The target is an XRE family transcriptional regulator from Clostridium perfringens. Its binding site is a mostly helical surface where arginines and lysines sit among serines, glutamines and a few nonpolar side chains.

Target sequence: MIMKINNKEYIDKVNELRMLRKRLKLSLKQVGENLNISRSALSQFEAFRATLSNENIKKYERLLEKIQTYR

The starting design is a 92-residue minibinder: MIEEIKAALAKVDELEKKDFKNLGTLQDTIADEMDEGGVDEAIVDDALEQSSEMHAEGKSLPEINKFLADFARKEIKKALKKAKAAEAAGNN

Computed backbone of the complex, before any changes:
Amino acid sequence: MIMKINNKEYIDKVNELRMLRKRLKLSLKQVGENLNISRSALSQFEAFRATLSNENIKKYERLLEKIQTYR
Amino acid sequence: MIEEIKAALAKVDELEKKDFKNLGTLQDTIADEMDEGGVDEAIVDDALEQSSEMHAEGKSLPEINKFLADFARKEIKKALKKAKAAEAAGNN
């Protein structure tokens, strides 16, 4: 699969994850520890400089949904 | 705690001179020193966010290294000042 960093649907997804993370007051360190990814990788993903695997994007979604439910 | 903050500050000066070969190593290395230097996690996130945006804009790794080193030095110095004030107030 060829990844398209500038795809509108992809961009909207990344921005939604970033905004939700910030709304839940979660640091890059906290998310990275939960997903077993580095702070740099997550920061670059959120800035559209790099991508995460589809598996890690899904884990990020599930993590935020879980935290949002319990807060 | 003051000793660890001073050590982190000195380490940042060393890292500014280092020739990093990729952004991730540069970011993670300086972020770890900011942690050791007592910098709040949200502030560390701001540094990483800004440096990622700089890279996306085409800034070079030496330019980003200078930014991160300057940012870390400033914030660690703030943390050092707070730690010294807390010691003077008898929090230890």

All structures here are models, and every effect on binding is calculated rather than measured. The binder uses its second and third helices to face the target's Arg21, Lys22, Ser27 to Lys29, Arg39, Ser40, Ser43, Gln44 and Arg49. Each variant is one mutation in the binder, compared with the parent, meaning the best design so far.

The first mutation is Gln27 to Arg, in helix 2, where the glutamine rests on the target's Ser40 and hydrogen bonds to Gln44. Predicted binding is sharply reduced. No reliable complex emerges, perhaps because a long, positive side chain suits neither this polar spot nor the basic surface around it.

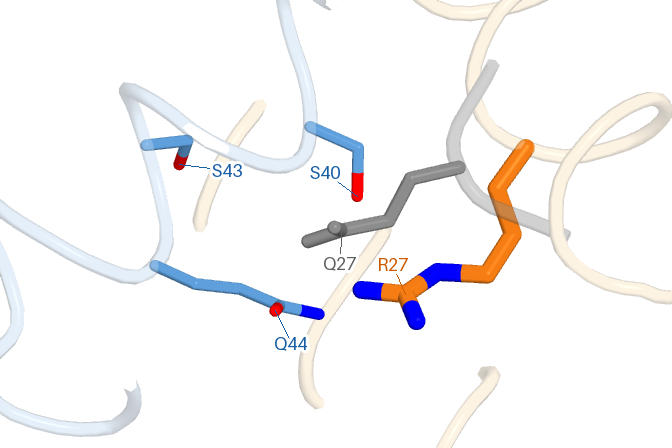
Gln27 to Arg near the target's Ser40, Ser43 and Gln44, with the old side chain gray, the new one orange and target residues blue. These views use one predicted model apiece and draw its polar contacts as dashes; a bond that most other predictions lack is treated as absent in the text.

Leu15 to Thr changes a helix 1 residue with no lasting contact with the target. Predicted binding is essentially unchanged. The threonine stays clear too, and small shifts at the binder's Asp28 and Glu41 have no evident net effect.

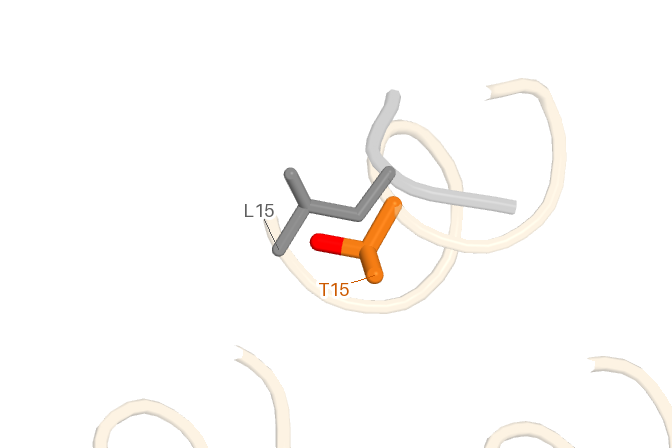
Leu15 to Thr, with no target residue close enough to show.

In helix 3, His55 to Trp replaces a ring that lies against the target's Arg49 and hydrogen bonds to it. The variant performs like the parent in silico. Tryptophan keeps the packing without the hydrogen bond, suggesting that this bond is dispensable.

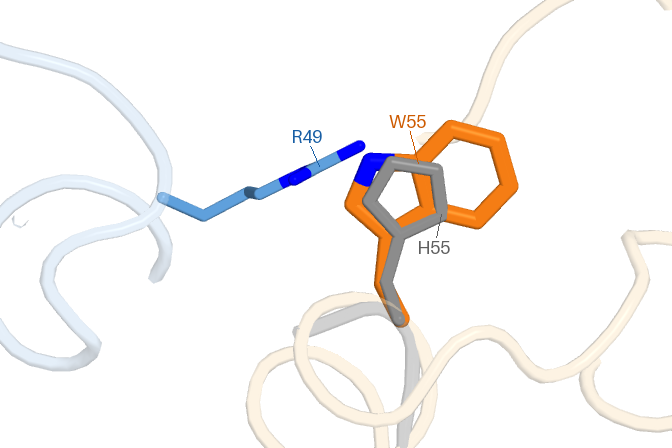
His55 to Trp beside the target's Arg49.

Glu36 to Lys reverses a charge in helix 2, at a residue that does not steadily touch the target. This is computed to be favorable, and the variant becomes the parent. The lysine makes no steady contact either, although the binder's Glu41 now leans on the target's Ser27, and its Ser52 on Gln44. The effect may be indirect, since the contacts offer no clear explanation.

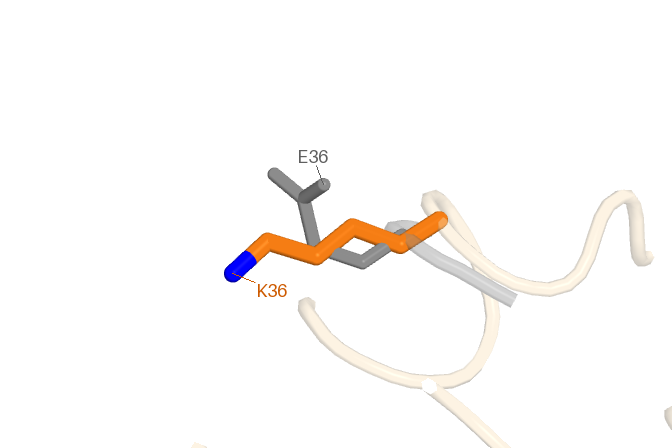
Glu36 to Lys, with no target residue in drawing range.

Asp32 to Glu lengthens a helix 2 side chain that forms a salt bridge with the target's Arg39. The model finds binding about as likely as before. The glutamate loses the bridge, which therefore seems to contribute little, possibly because the binder's Asp35 also pairs with Arg39.

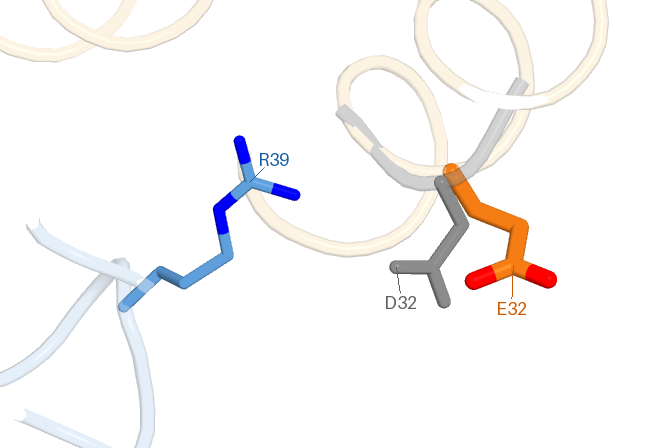
Asp32 to Glu next to the target's Arg39.

Next is Ser52 to Asn, in helix 3, where the serine hydrogen bonds to the target's Ser43 and touches Gln44. Predicted binding is improved, so Asn52 joins Lys36 in the parent. Asparagine bonds to both the side chain and backbone of Ser43 and packs against Gln44, Ala47 and Arg49, probably filling space that serine left open. The interface also resettles: the binder's Gly24 reaches Ser40 and its Ala31 and Val44 meet Arg39, while Leu23, Asp32 and Leu48 give up contacts.

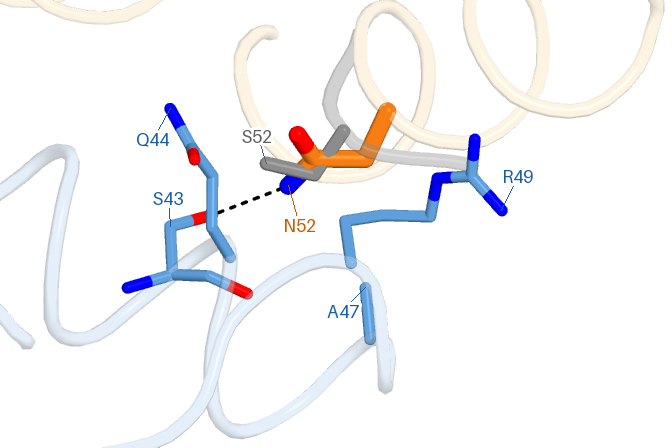
Ser52 to Asn among the target's Ser43, Gln44, Ala47 and Arg49.

Glu41 to Arg alters a helix 3 residue that sits against the target's Ser27 and hydrogen bonds to it. This variant underperforms badly in silico. Arginine still touches Ser27 but without the bond, and the binder's Val44 and Asn52 slip off Arg39 and Arg49, respectively. A bulky positive group near the target's Lys29 is a plausible cause.

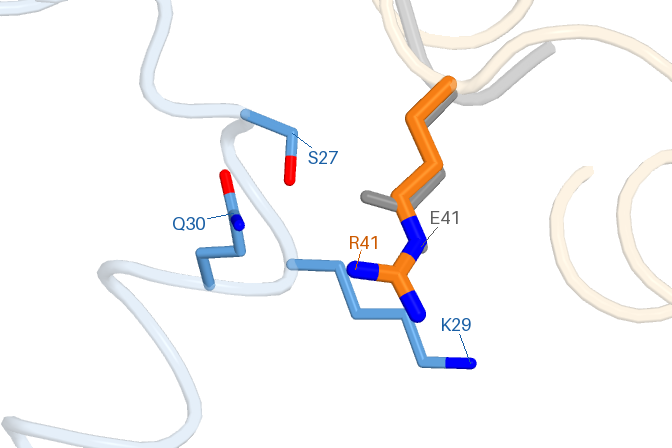
Arg in place of Glu41, by the target's Ser27, Lys29 and Gln30.

One turn along, Asp45 to Lys replaces an aspartate that forms a salt bridge with the target's Arg21, nestles against Ser27 and Leu28, and accepts a hydrogen bond from the Leu28 backbone. By the model, the variant is far less likely to bind, and its placement is uncertain. Lysine can neither accept that bond nor pair with Arg21, which probably removes an anchor.

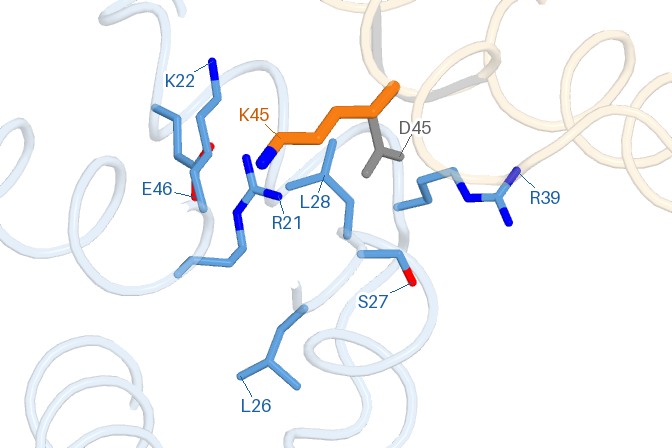
Asp45 to Lys, overlaid on the parent's pose, near the target's Arg21, Ser27 and Leu28.

Back in helix 2, Ala31 to Trp enlarges a residue whose methyl group lies against the target's Arg39. The mutation is computed to be strongly unfavorable. The model cannot dock this variant convincingly, presumably because the indole ring has no room.

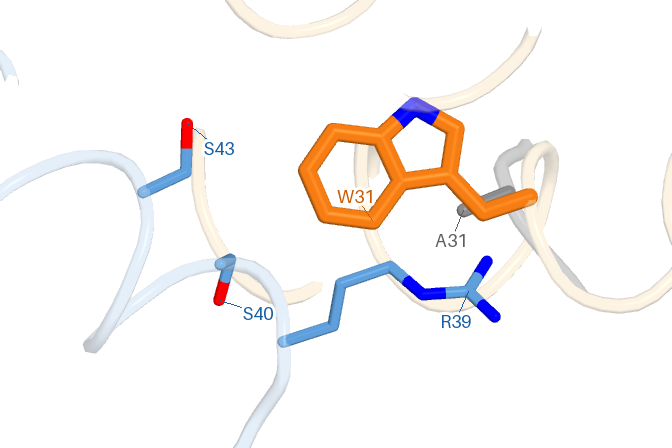
Ala31 to Trp near the target's Arg39, Ser40 and Ser43.

Ala31 to Asp puts an acid at that same contact with Arg39. Predicted binding falls steeply. The aspartate touches the arginine without forming a salt bridge, and the binder's Asn52 loses Arg49. The spot may be too tight for a carboxylate, even with an opposite charge next door.

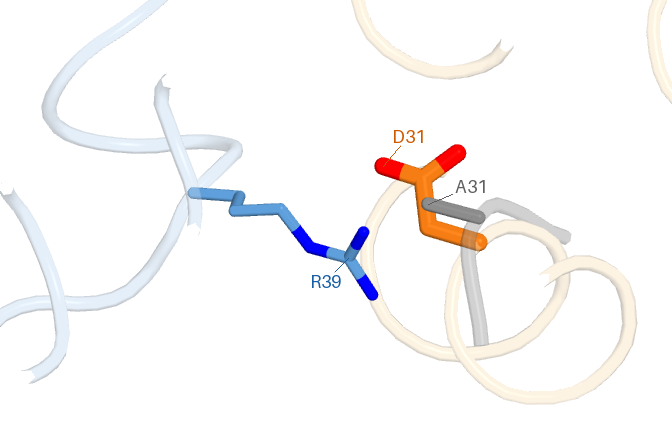
Ala31 to Asp against the target's Arg39.

Leu48 to Ser shrinks a helix 3 side chain packed against the target's Arg39 and Ser43. In silico, it underperforms by a wide margin. Serine only grazes Ser43, the binder's Val44 and Asn52 lose packing, and its Glu49 ends up near the target's similarly charged Glu46. Leucine's nonpolar bulk likely keeps the middle of the interface seated.

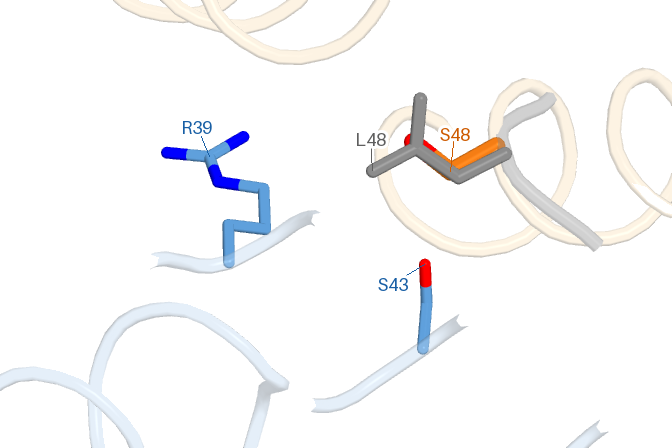
Leu48 to Ser facing the target's Arg39 and Ser43.

Asn52 to Val revisits the residue that hydrogen bonds to the target's Ser43 and contacts Gln44, Ala47 and Arg49. Predicted binding holds level, and the parent keeps Asn. Valine packs against the same residues without hydrogen bonding, so filling the space may matter more than polarity. Shifts elsewhere, including a new bond from the binder's Gln27 to Ser43, could also compensate.

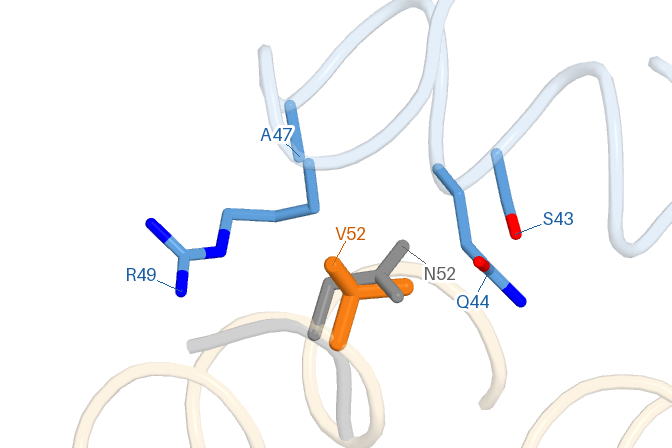
Asn52 to Val amid the target's Ser43, Gln44, Ala47 and Arg49.

Gly24 to Leu adds a side chain in helix 2, where the binder's backbone hydrogen bonds to the target's Ser40. The model rates this variant much less likely to bind. The bond survives and leucine reaches the target's Ala41, but the binder's Asn52 comes away from Arg49. Extra bulk at such a close approach may tilt the binder.

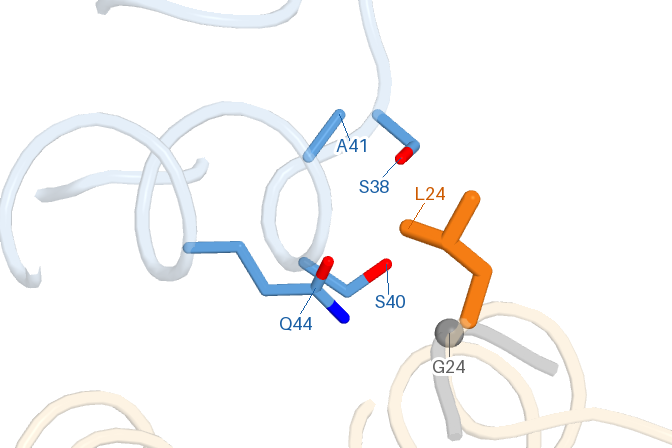
Gly24 to Leu beside the target's Ser38, Ser40, Ala41 and Gln44.

Glu41 to Asp shortens the acid that touches and hydrogen bonds to the target's Ser27. The change is computed to be roughly neutral. Aspartate keeps both interactions and also contacts Lys29, so the exact length of the acid seems unimportant.

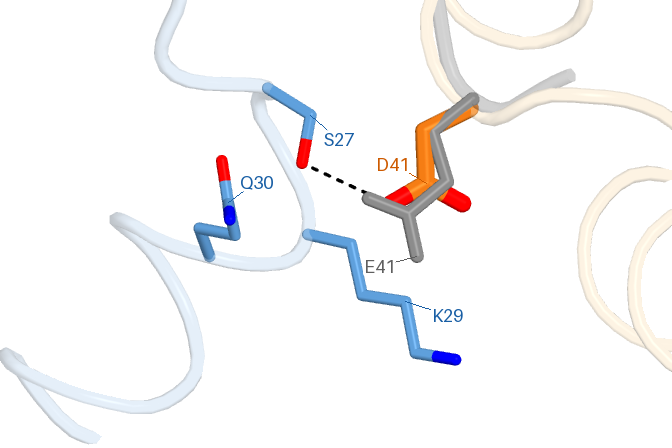
Asp in place of Glu41, by the target's Ser27, Lys29 and Gln30.

Asp28 to Leu swaps out a helix 2 residue that rests on the target's Ser40 and hydrogen bonds to its backbone and side chain. Predicted binding is greatly reduced. Leucine lies against Ser38, Arg39 and Ser40 but cannot form those bonds. Although the binder's Gln27 picks up a bond to Ser40, that and the wider packing apparently cannot replace the carboxylate.

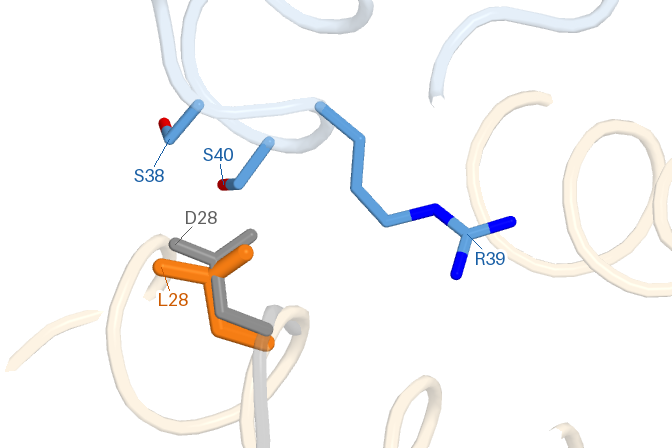
Asp28 to Leu alongside the target's Ser38, Arg39 and Ser40.

Ala31 to Ser adds a hydroxyl to the methyl group that meets the target's Arg39. This variant matches the parent in silico. Serine retains the packing and gains a hydrogen bond through its backbone. Set beside Trp and Asp, it suggests that the position needs something small and uncharged.

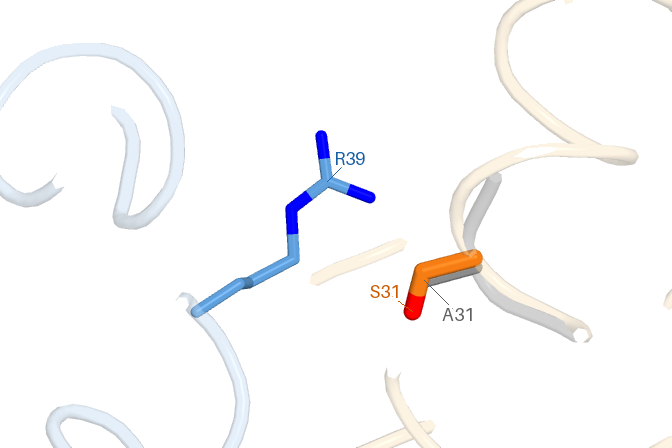
Ala31 to Ser at the target's Arg39.

Asp45 to Leu puts a nonpolar residue in place of the acid that engages the target's Arg21, Ser27 and Leu28. It is computed to be highly unfavorable, with no trustworthy binding pose. Since a neutral side chain fares poorly just as lysine does, losing the aspartate's interactions probably matters in itself, apart from any repulsion.

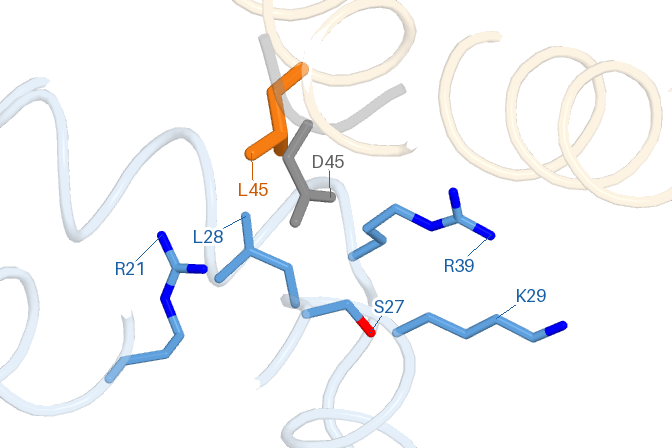
Asp45 to Leu near the target's Arg21, Ser27 and Leu28.

Glu49 to Asp trims a helix 3 residue that forms a salt bridge with the target's Lys22. There is no appreciable change in predicted binding. Aspartate pairs with Arg18 instead, so either basic neighbor seems to serve.

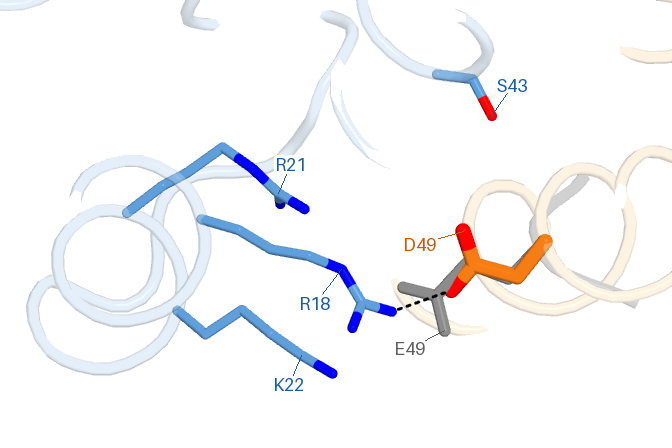
Glu49 to Asp near the target's Arg18, Arg21 and Lys22.

Glu41 to Gln removes the charge from the side chain bonded to the target's Ser27. By the model, it is about as likely to bind as the parent. Glutamine packs against Ser27 and Lys29 and hydrogen bonds to Arg39 instead. Neither the negative charge nor the Ser27 bond looks essential, which points to arginine's charge or size as the earlier problem.

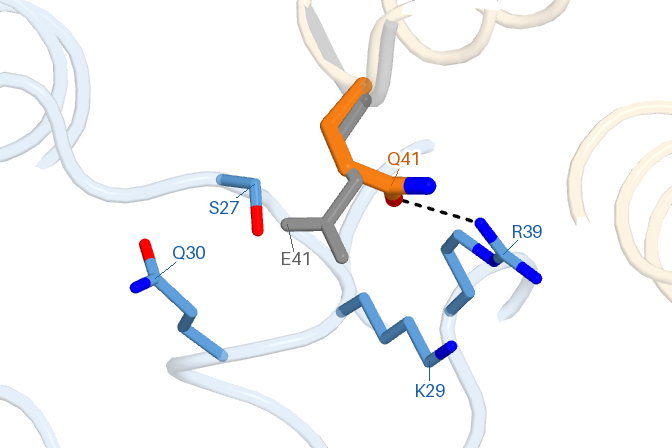
Glu41 to Gln among the target's Ser27, Lys29, Gln30 and Arg39.

The best design overall carries Glu36 to Lys and Ser52 to Asn. It far outperforms the starting design in silico, and its interface is modelled with confidence.

Final sequence: MIEEIKAALAKVDELEKKDFKNLGTLQDTIADEMDKGGVDEAIVDDALEQSNEMHAEGKSLPEINKFLADFARKEIKKALKKAKAAEAAGNN

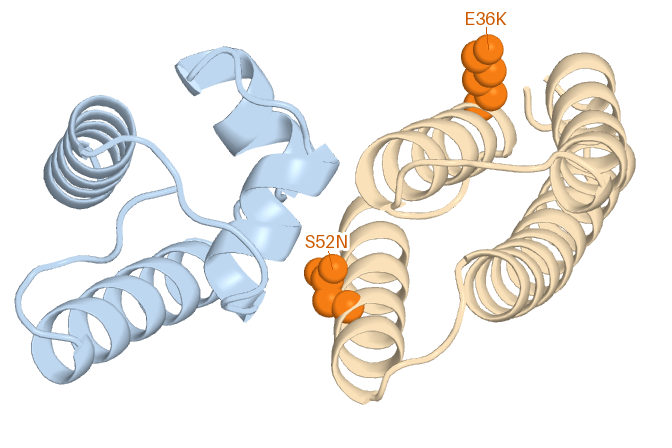
The final complex, with the target pale blue, the binder pale orange and the side chains changed from the start as orange spheres.

For this target, the predictions favor aspartates at binder positions 28 and 45, where they accept hydrogen bonds from the backbone of the target's Ser40 and Leu28, with Asp45 also pairing with Arg21. They favor Gln27 against Ser40 and Gln44, a bulky nonpolar residue such as Leu48 against Arg39 and Ser43, and Asn or Val at 52 to fill the space by Ala47. Close approaches call for small residues: Gly at 24, and Ala or Ser at 31. Lys is preferred at 36, for unclear reasons.

There is more latitude at binder positions 32 and 49 (either acid), 41 (Glu, Asp or Gln) and 55 (His or Trp). The changes to avoid, by the model, are positive residues at 27, 41 or 45, nonpolar replacements for Asp28 or Asp45, a small polar residue at 48, bulk at 24 or 31, and an acid at 31.